Editing a helical minibinder against TsaE

The target is the tRNA threonylcarbamoyladenosine biosynthesis protein TsaE from Gammaproteobacteria: MNDSSEYQIELNSESEMVSFGQRLGVACEGDATLFLRGNLGMGKTTLCRGVLQAHGHSGAVKSPTYTLVEPYELPTTLIYHFDLYRLADPEELEYLGIRDYFSEPAIRLIEWPDQGAGELPEPDLALQIERNDEGRIVVCEAKSLTGRQILNRLRGNSVEDISGAQYSG

The starting binder is an 87-residue miniprotein: QFEEEKKKFLKEFKKIFKIAKRLLEKIDRASKKSRRKLRKKQLKLFSIFRKLKASGDEEEVDELYEEFMEAFKEFLEVFLKLIKEQQ

Here is the predicted structure of the unmutated complex.
């Protein structure tokens, strides 16, 4: 399972979603493109808040539905938070200058990526957030070598590591 | 007529975005901090464009048009400062 291209976790509260986002943010280090899929209210922005917190952001986080992107220039990391939900005309990505956002090392968190199909590069990691009875289930799929490295680090950050050399407690 | 005027404003904004793209391309790609400054001004333009496009209120559209033009003046001022520093 450690070389698997998939990682799955059940989350039963907003605070667990934030905590998972923090673990994911650490696992991404400083350069990754993440696609975040899930219906309205499934926790995409909450997860993004966790990622931003892992890199030193302490303020509010709102999804940038009107601007499509919100830049965060943090102490050690550049993070771009995208929300393409309200993207109606693909030409608007040209007005935004979308290509420049992928031209340097950064963590890119892209909500509603399918709205920008054809204009976005392949992600490193694709996440699907769905309702699971009382909570949420998040399925992470690696789409690149970088994505697989992120998943390996994410598994190593779990308190439930199972190998003797990998056990932390 | 309101809808025709709104379409005229949006057409003008699209031309301004083409200008903004060309100006951003004149900033050295190695000057990432400078490019980010100008991209932030481009984002402000984009935000106003999106609000105006979504608006059905004539007074709001007129106010957003003026706000966009003021934001474009700011974009140009930042661009000129950055290009002088690059020389």
């Amino acid at each position: 399972m450690n070389d698997s291209s998939e990682y799955q976790i059940e989350l039963n509260s907003e605070s667990e979603m934030v905590s998972f986002g923090q673990r994911l943010g650490v696992a991404c280090e400083g350069d990754a493109t993440l696609f975040l899929r899930g219906n309205l209210g499934m926790g995409k922005t909450t997860l993004c808040r966790g990622v931003l917190q892992a890199h030193g952001h302490s303020g509010a986080v709102k999804s940038p539905t009107y601007t499509l992107v919100e830049p965060y220039e943090l102490p050690t990391t550049l993070i771009y938070h995208f929300d393409l939900y309200r993207l109606a005309d693909p030409e608007e990505l040209e007005y935004l200058g979308i290509r420049d956002y992928f031209s340097e090392p950064a963590i890119r968190l892209i909500e509603w990526p399918d709205q920008g199909a054809g204009e976005l590069p392949e992600p490193d990691l694709a996440l699907q957030i769905e309702r699971n009875d009382e909570g949420r289930i998040v399925v992470c799929e690696a789409k690149s070598l970088t994505g697989r490295q992120i998943l390996n680090r994410l598994r190593g950050n779990s308190v439930e590591d199972i190998s003797g050399a990998q056990y932390s407690g | 007529q309101f809808e025709e005027e709104k379409k005229k404003f949006l057409k003008e904004f699209k031309k301004i975005f083409k200008i903004a793209k060309r100006l951003l391309e004149k900033i050295d790609r190695a000057s990432k901090k400078s490019r980010r400054k100008l991209r932030k001004k481009q984002l402000k333009l984009f935000s106003i464009f999106r609000k105006l496009k979504a608006s059905g209120d004539e007074e709001e559209v007129d106010e957003l048009y003026e706000e966009f033009m003021e934001a474009f003046k700011e974009f140009l001022e930042v661009f000129l400062k950055l290009i002088k520093e690059q020389q």

The site on the target spans a loop (T65 to L68), strand residues V69, P71, E73 and Y80, and an acidic, partly helical stretch from E92 to E104. The binder lays helix 2 across it, with helix 1 alongside. Below, residues numbered 65 and higher are the target's, and lower ones are the binder's. All structures and effects on binding come from computation, and none has been tested experimentally. Each round is compared with the baseline, the best design so far.

Problem: What does R50M do on helix 2?

Solution: It is predicted to diminish binding. Arginine forms a salt bridge with the target's E92 and hydrogen bonds to the backbone of T65, Y66 and R86. Methionine only rests against R86, so the missing polar contacts may explain the loss here. R50 stays.

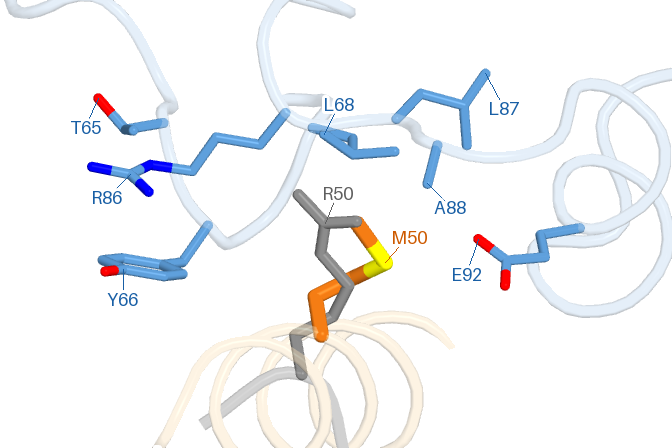
R50M near target T65, Y66, R86 and E92, with the old side chain gray, the new one orange and the target's residues blue. These views use one predicted model apiece and draw its polar contacts as dashes; only those that persist from model to model count as bonds in the text.

Problem: How does the neighboring edit F49D fare?

Solution: It is inferior by the score and is dropped. Phenylalanine lies against target E92 and Y95. Aspartate gives up that packing and puts a negative charge near E92, which probably repels it.

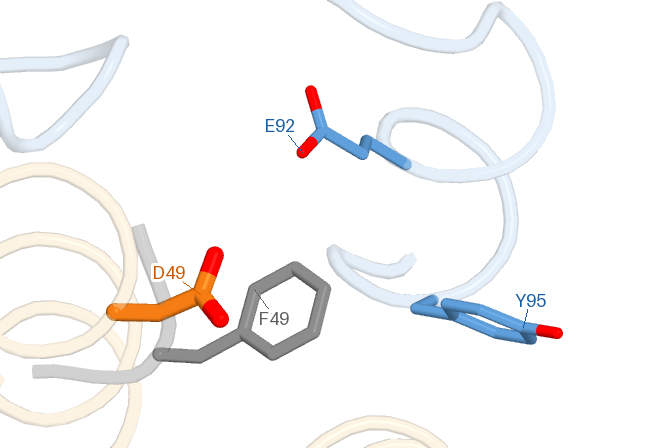
F49D with target E92 and Y95.

Problem: What follows from Q42R, also on helix 2?

Solution: A predicted gain makes this the new baseline. Glutamine hydrogen bonds to the backbone of target Y95, whereas the longer, positive arginine forms a salt bridge with D100. It likely suits the acidic surroundings.

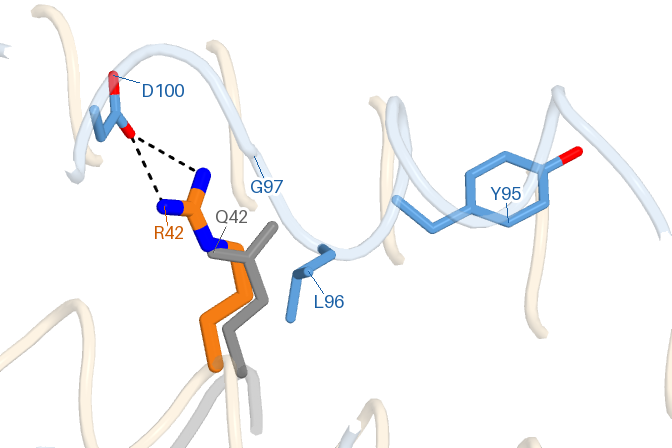
Q42R with target Y95, L96 and D100.

Problem: What happens with R50E?

Solution: The charge reversal is predicted to be damaging and is discarded. Arginine's backbone hydrogen bonds disappear, and its salt bridge with target E92 gives way to a probable repulsion between glutamates.

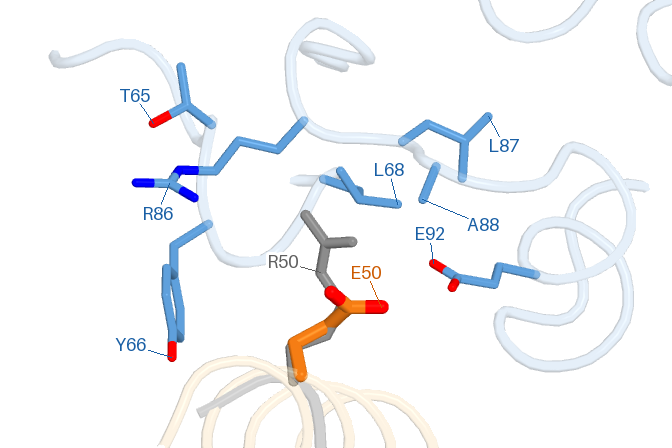
R50E with target T65, Y66, R86 and E92.

Problem: What does F46H do, midway along helix 2?

Solution: It brings a large predicted loss, so F46 stays. Phenylalanine nestles among target T67, L68, E92, Y95 and L96, while histidine keeps only L68 and L96. The smaller, more polar ring seems to fill this largely nonpolar patch poorly.

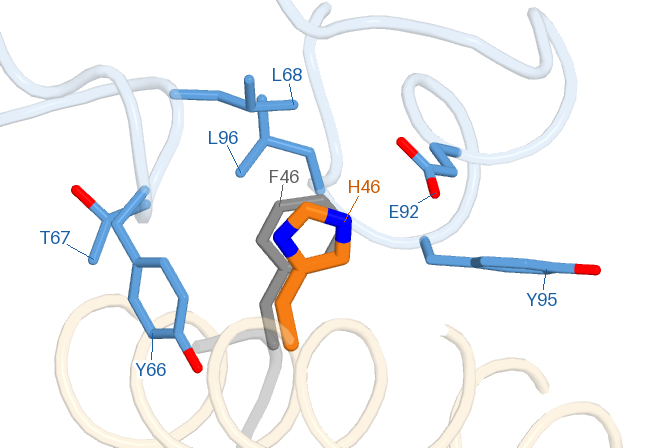
F46H with target T67, L68, E92, Y95 and L96.

Problem: How does F17Y+L24R fare on helix 1?

Solution: The pair is far inferior by the score, and neither edit is kept. Y17 retains phenylalanine's packing on target Y95 and adds E94. L24 only grazes D100, while R24 lands near the like-charged R99. Repulsion may contribute, but this round cannot separate the edits.

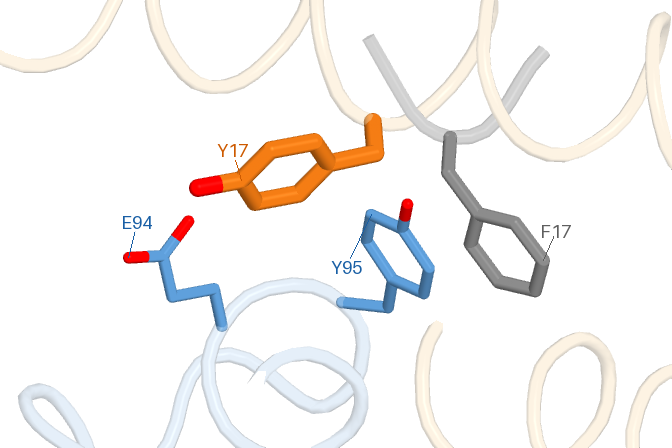
F17Y with target E94 and Y95.

Problem: What comes of K32F+S47G on helix 2?

Solution: Together they are predicted to boost binding, and both join the baseline. K32 only brushes target E104 and P105, whereas F32 packs against E104. Position 47 makes little contact as serine or glycine, though nearby L43 now reaches T67 and R50 reaches Y66. A closer fit is plausible, but neither edit can be credited alone.

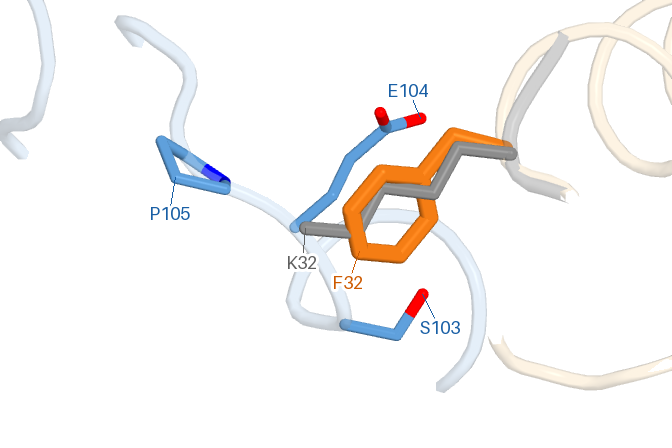
K32F with target E104 and P105.

Problem: What does R50M do on this baseline?

Solution: It is predicted to be tolerated, with essentially no change, and R50 stays. Methionine again loses arginine's polar contacts, but now packs on target Y66 and E92. That packing may compensate, suggesting that the cost of an edit depends on its surroundings.

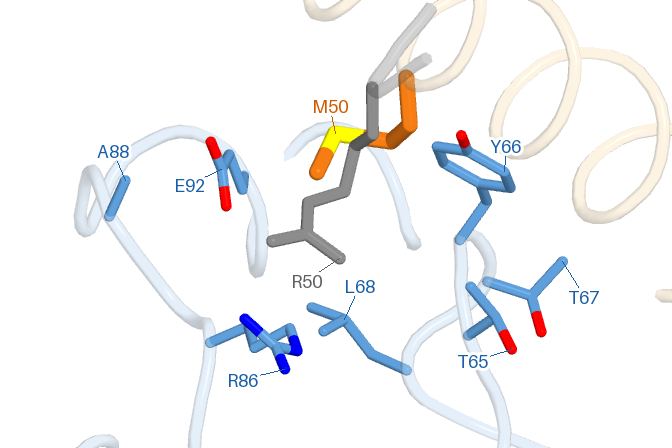
R50M with target Y66, L68, R86 and E92.

Problem: What is the effect of R42V+F46K?

Solution: The pair is predicted to be severely damaging and is rejected. It removes R42's salt bridge with target D100 and F46's aromatic packing. The variant cannot be placed reliably on the target, so its contacts are unknown and neither edit can be singled out.

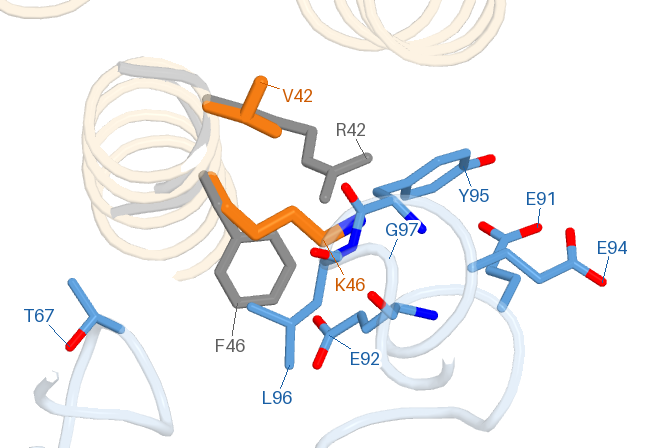
R42V+F46K laid onto the earlier design's pose, with target E92, Y95 and L96.

Problem: How does L43F fare on helix 2?

Solution: It is predicted to diminish binding sharply, so L43 stays. Leucine sits on target T67, V69 and P71. Phenylalanine trades P71 for L96, while F46 loses T67 and R50 loses contacts with T65 and Y66. The bulkier ring may unsettle its neighbors.

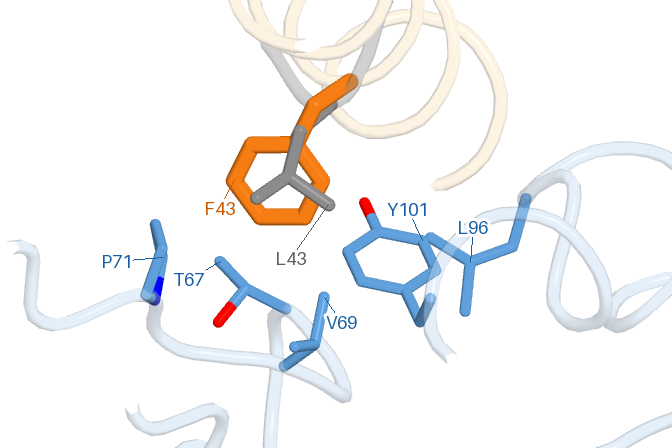
L43F with target T67, V69, P71 and L96.

Problem: What does K51Q do, further along helix 2?

Solution: The score is about level, and the baseline stands. Both side chains lean on target Y66, so the charge appears to matter little.

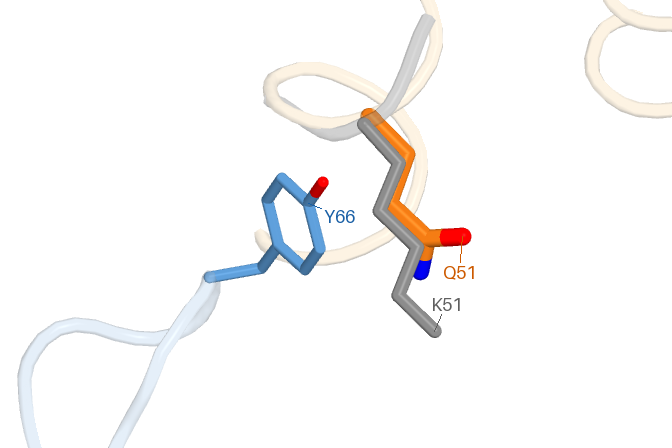
K51Q with target Y66.

Problem: What follows from F46L?

Solution: The result is a large predicted loss, and the edit is dropped. Leucine touches only target L96, giving up T67, L68, E92 and Y95. Being hydrophobic is apparently insufficient without a ring broad enough to span the patch.

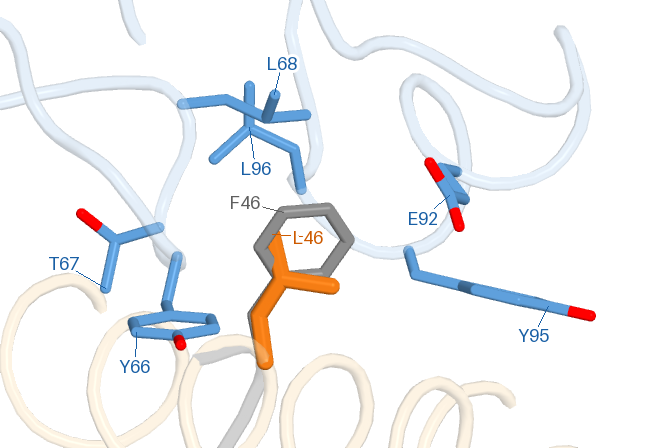
F46L with target T67, L68, E92, Y95 and L96.

Problem: What does L24R do by itself?

Solution: It is predicted to be advantageous and enters the baseline. Where leucine hardly reaches target D100, arginine packs against it and forms a salt bridge. R39 also pairs with D100 as R42 lets go. The earlier loss with F17Y+L24R may therefore reflect F17Y or the different baseline, in which R24 sits near R99.

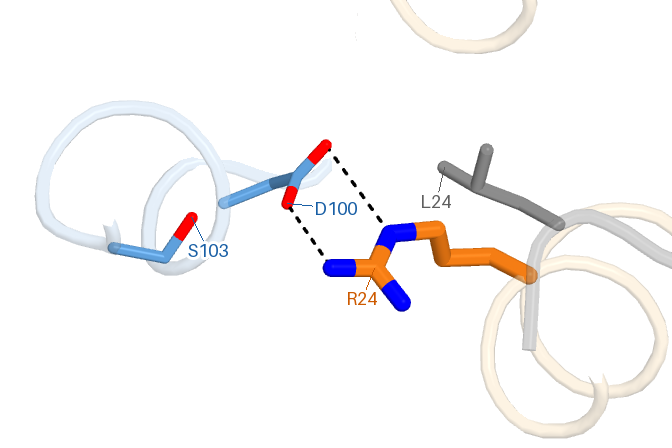
L24R with target D100 and S103.

Problem: How does R42N+F46H fare?

Solution: It is far inferior by the score and is discarded. N42 still hydrogen bonds to the target's backbone, at Y95 and L96 instead of E94 and Y95. H46 loses T67 but adds a hydrogen bond to E92, and R39 loses its salt bridge with D100. The result fits the earlier loss from F46H alone, leaving the share of R42N unknown.

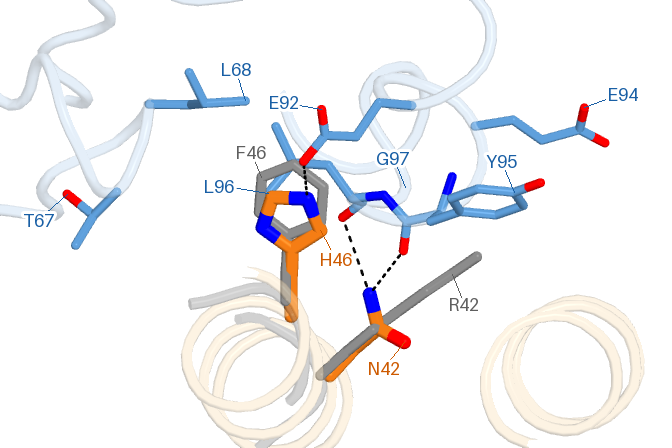
R42N+F46H with target L68, E92, E94, Y95 and L96.

Problem: What comes of R36M+L43F on helix 2?

Solution: The pair is predicted to diminish binding greatly, and neither edit stays. R36 packs on target E73 and L78 and forms a salt bridge with E104, while methionine makes only glancing contact. F43 keeps leucine's partners, so its contacts reveal little. Since L43F alone also brings a large predicted loss, the missing bridge need not be the cause.

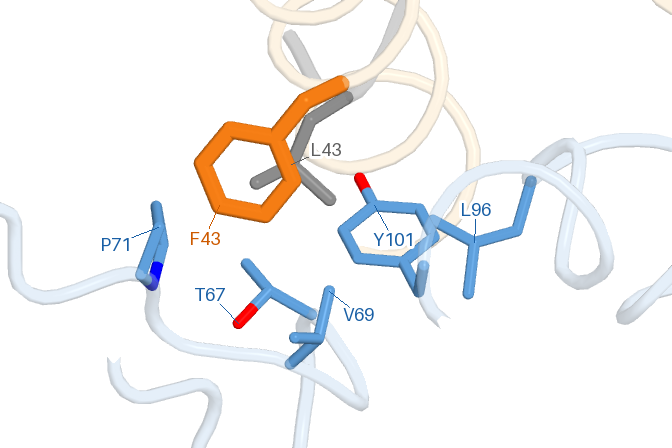
L43F with target T67, V69 and P71.

Problem: What happens with L43F+F46Y?

Solution: This is a predicted loss, and the baseline holds. F43 leaves target T67 and P71 and reaches L96. Y46 keeps most of phenylalanine's packing and hydrogen bonds to E92, but also leaves T67. Tyrosine's own effect cannot be read from this pair.

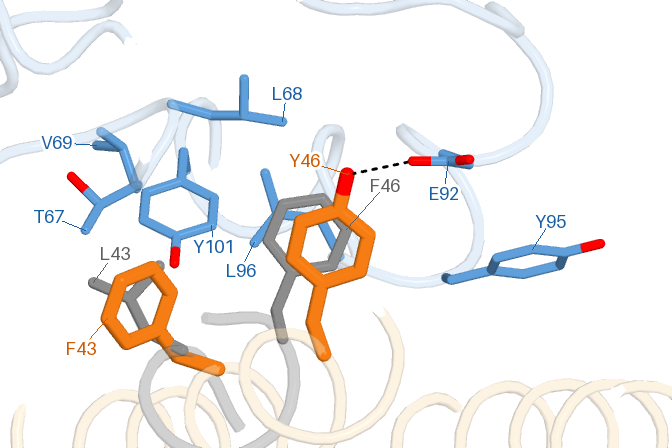
L43F+F46Y with target T67, V69, E92, Y95 and L96.

Problem: What is the effect of F32L+L43F?

Solution: It is inferior by the score and is not kept. L32 holds target E104 but loses P105, and F43 holds V69 and P71 but loses T67. Reduced packing at either position could contribute.

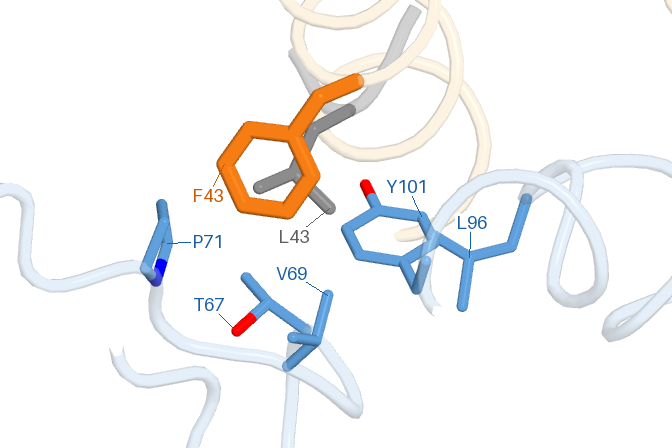
L43F with target T67, V69 and P71.

The best design overall carries L24R+K32F+Q42R+S47G and shows a large predicted gain over the start, with a confidently modeled interface: QFEEEKKKFLKEFKKIFKIAKRLREKIDRASFKSRRKLRKKRLKLFGIFRKLKASGDEEEVDELYEEFMEAFKEFLEVFLKLIKEQQ

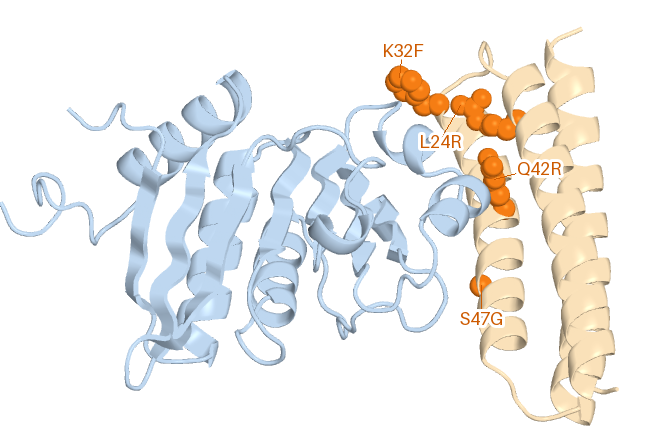
The whole final complex, with the target pale blue, the binder pale orange and side chains that differ from the start as orange spheres.

For this target, the predictions favor a hydrophobic center on helix 2: a broad aromatic ring at F46 over target L68, Y95 and L96, leucine at 43 over V69 and P71, and F49 against E92 and Y95. Around it they favor positive side chains facing the target's acids, with R24 at D100, R42 beside E94 to L96, and R50 at E92, although methionine can stand in at 50 in one setting. R36 and R39 also form salt bridges in the model but are not tested alone, and F32 and G47 are supported only as a pair. Position 51 accepts lysine or glutamine. The predictions argue against acidic residues at 49 or 50, histidine or leucine at 46, and phenylalanine at 43.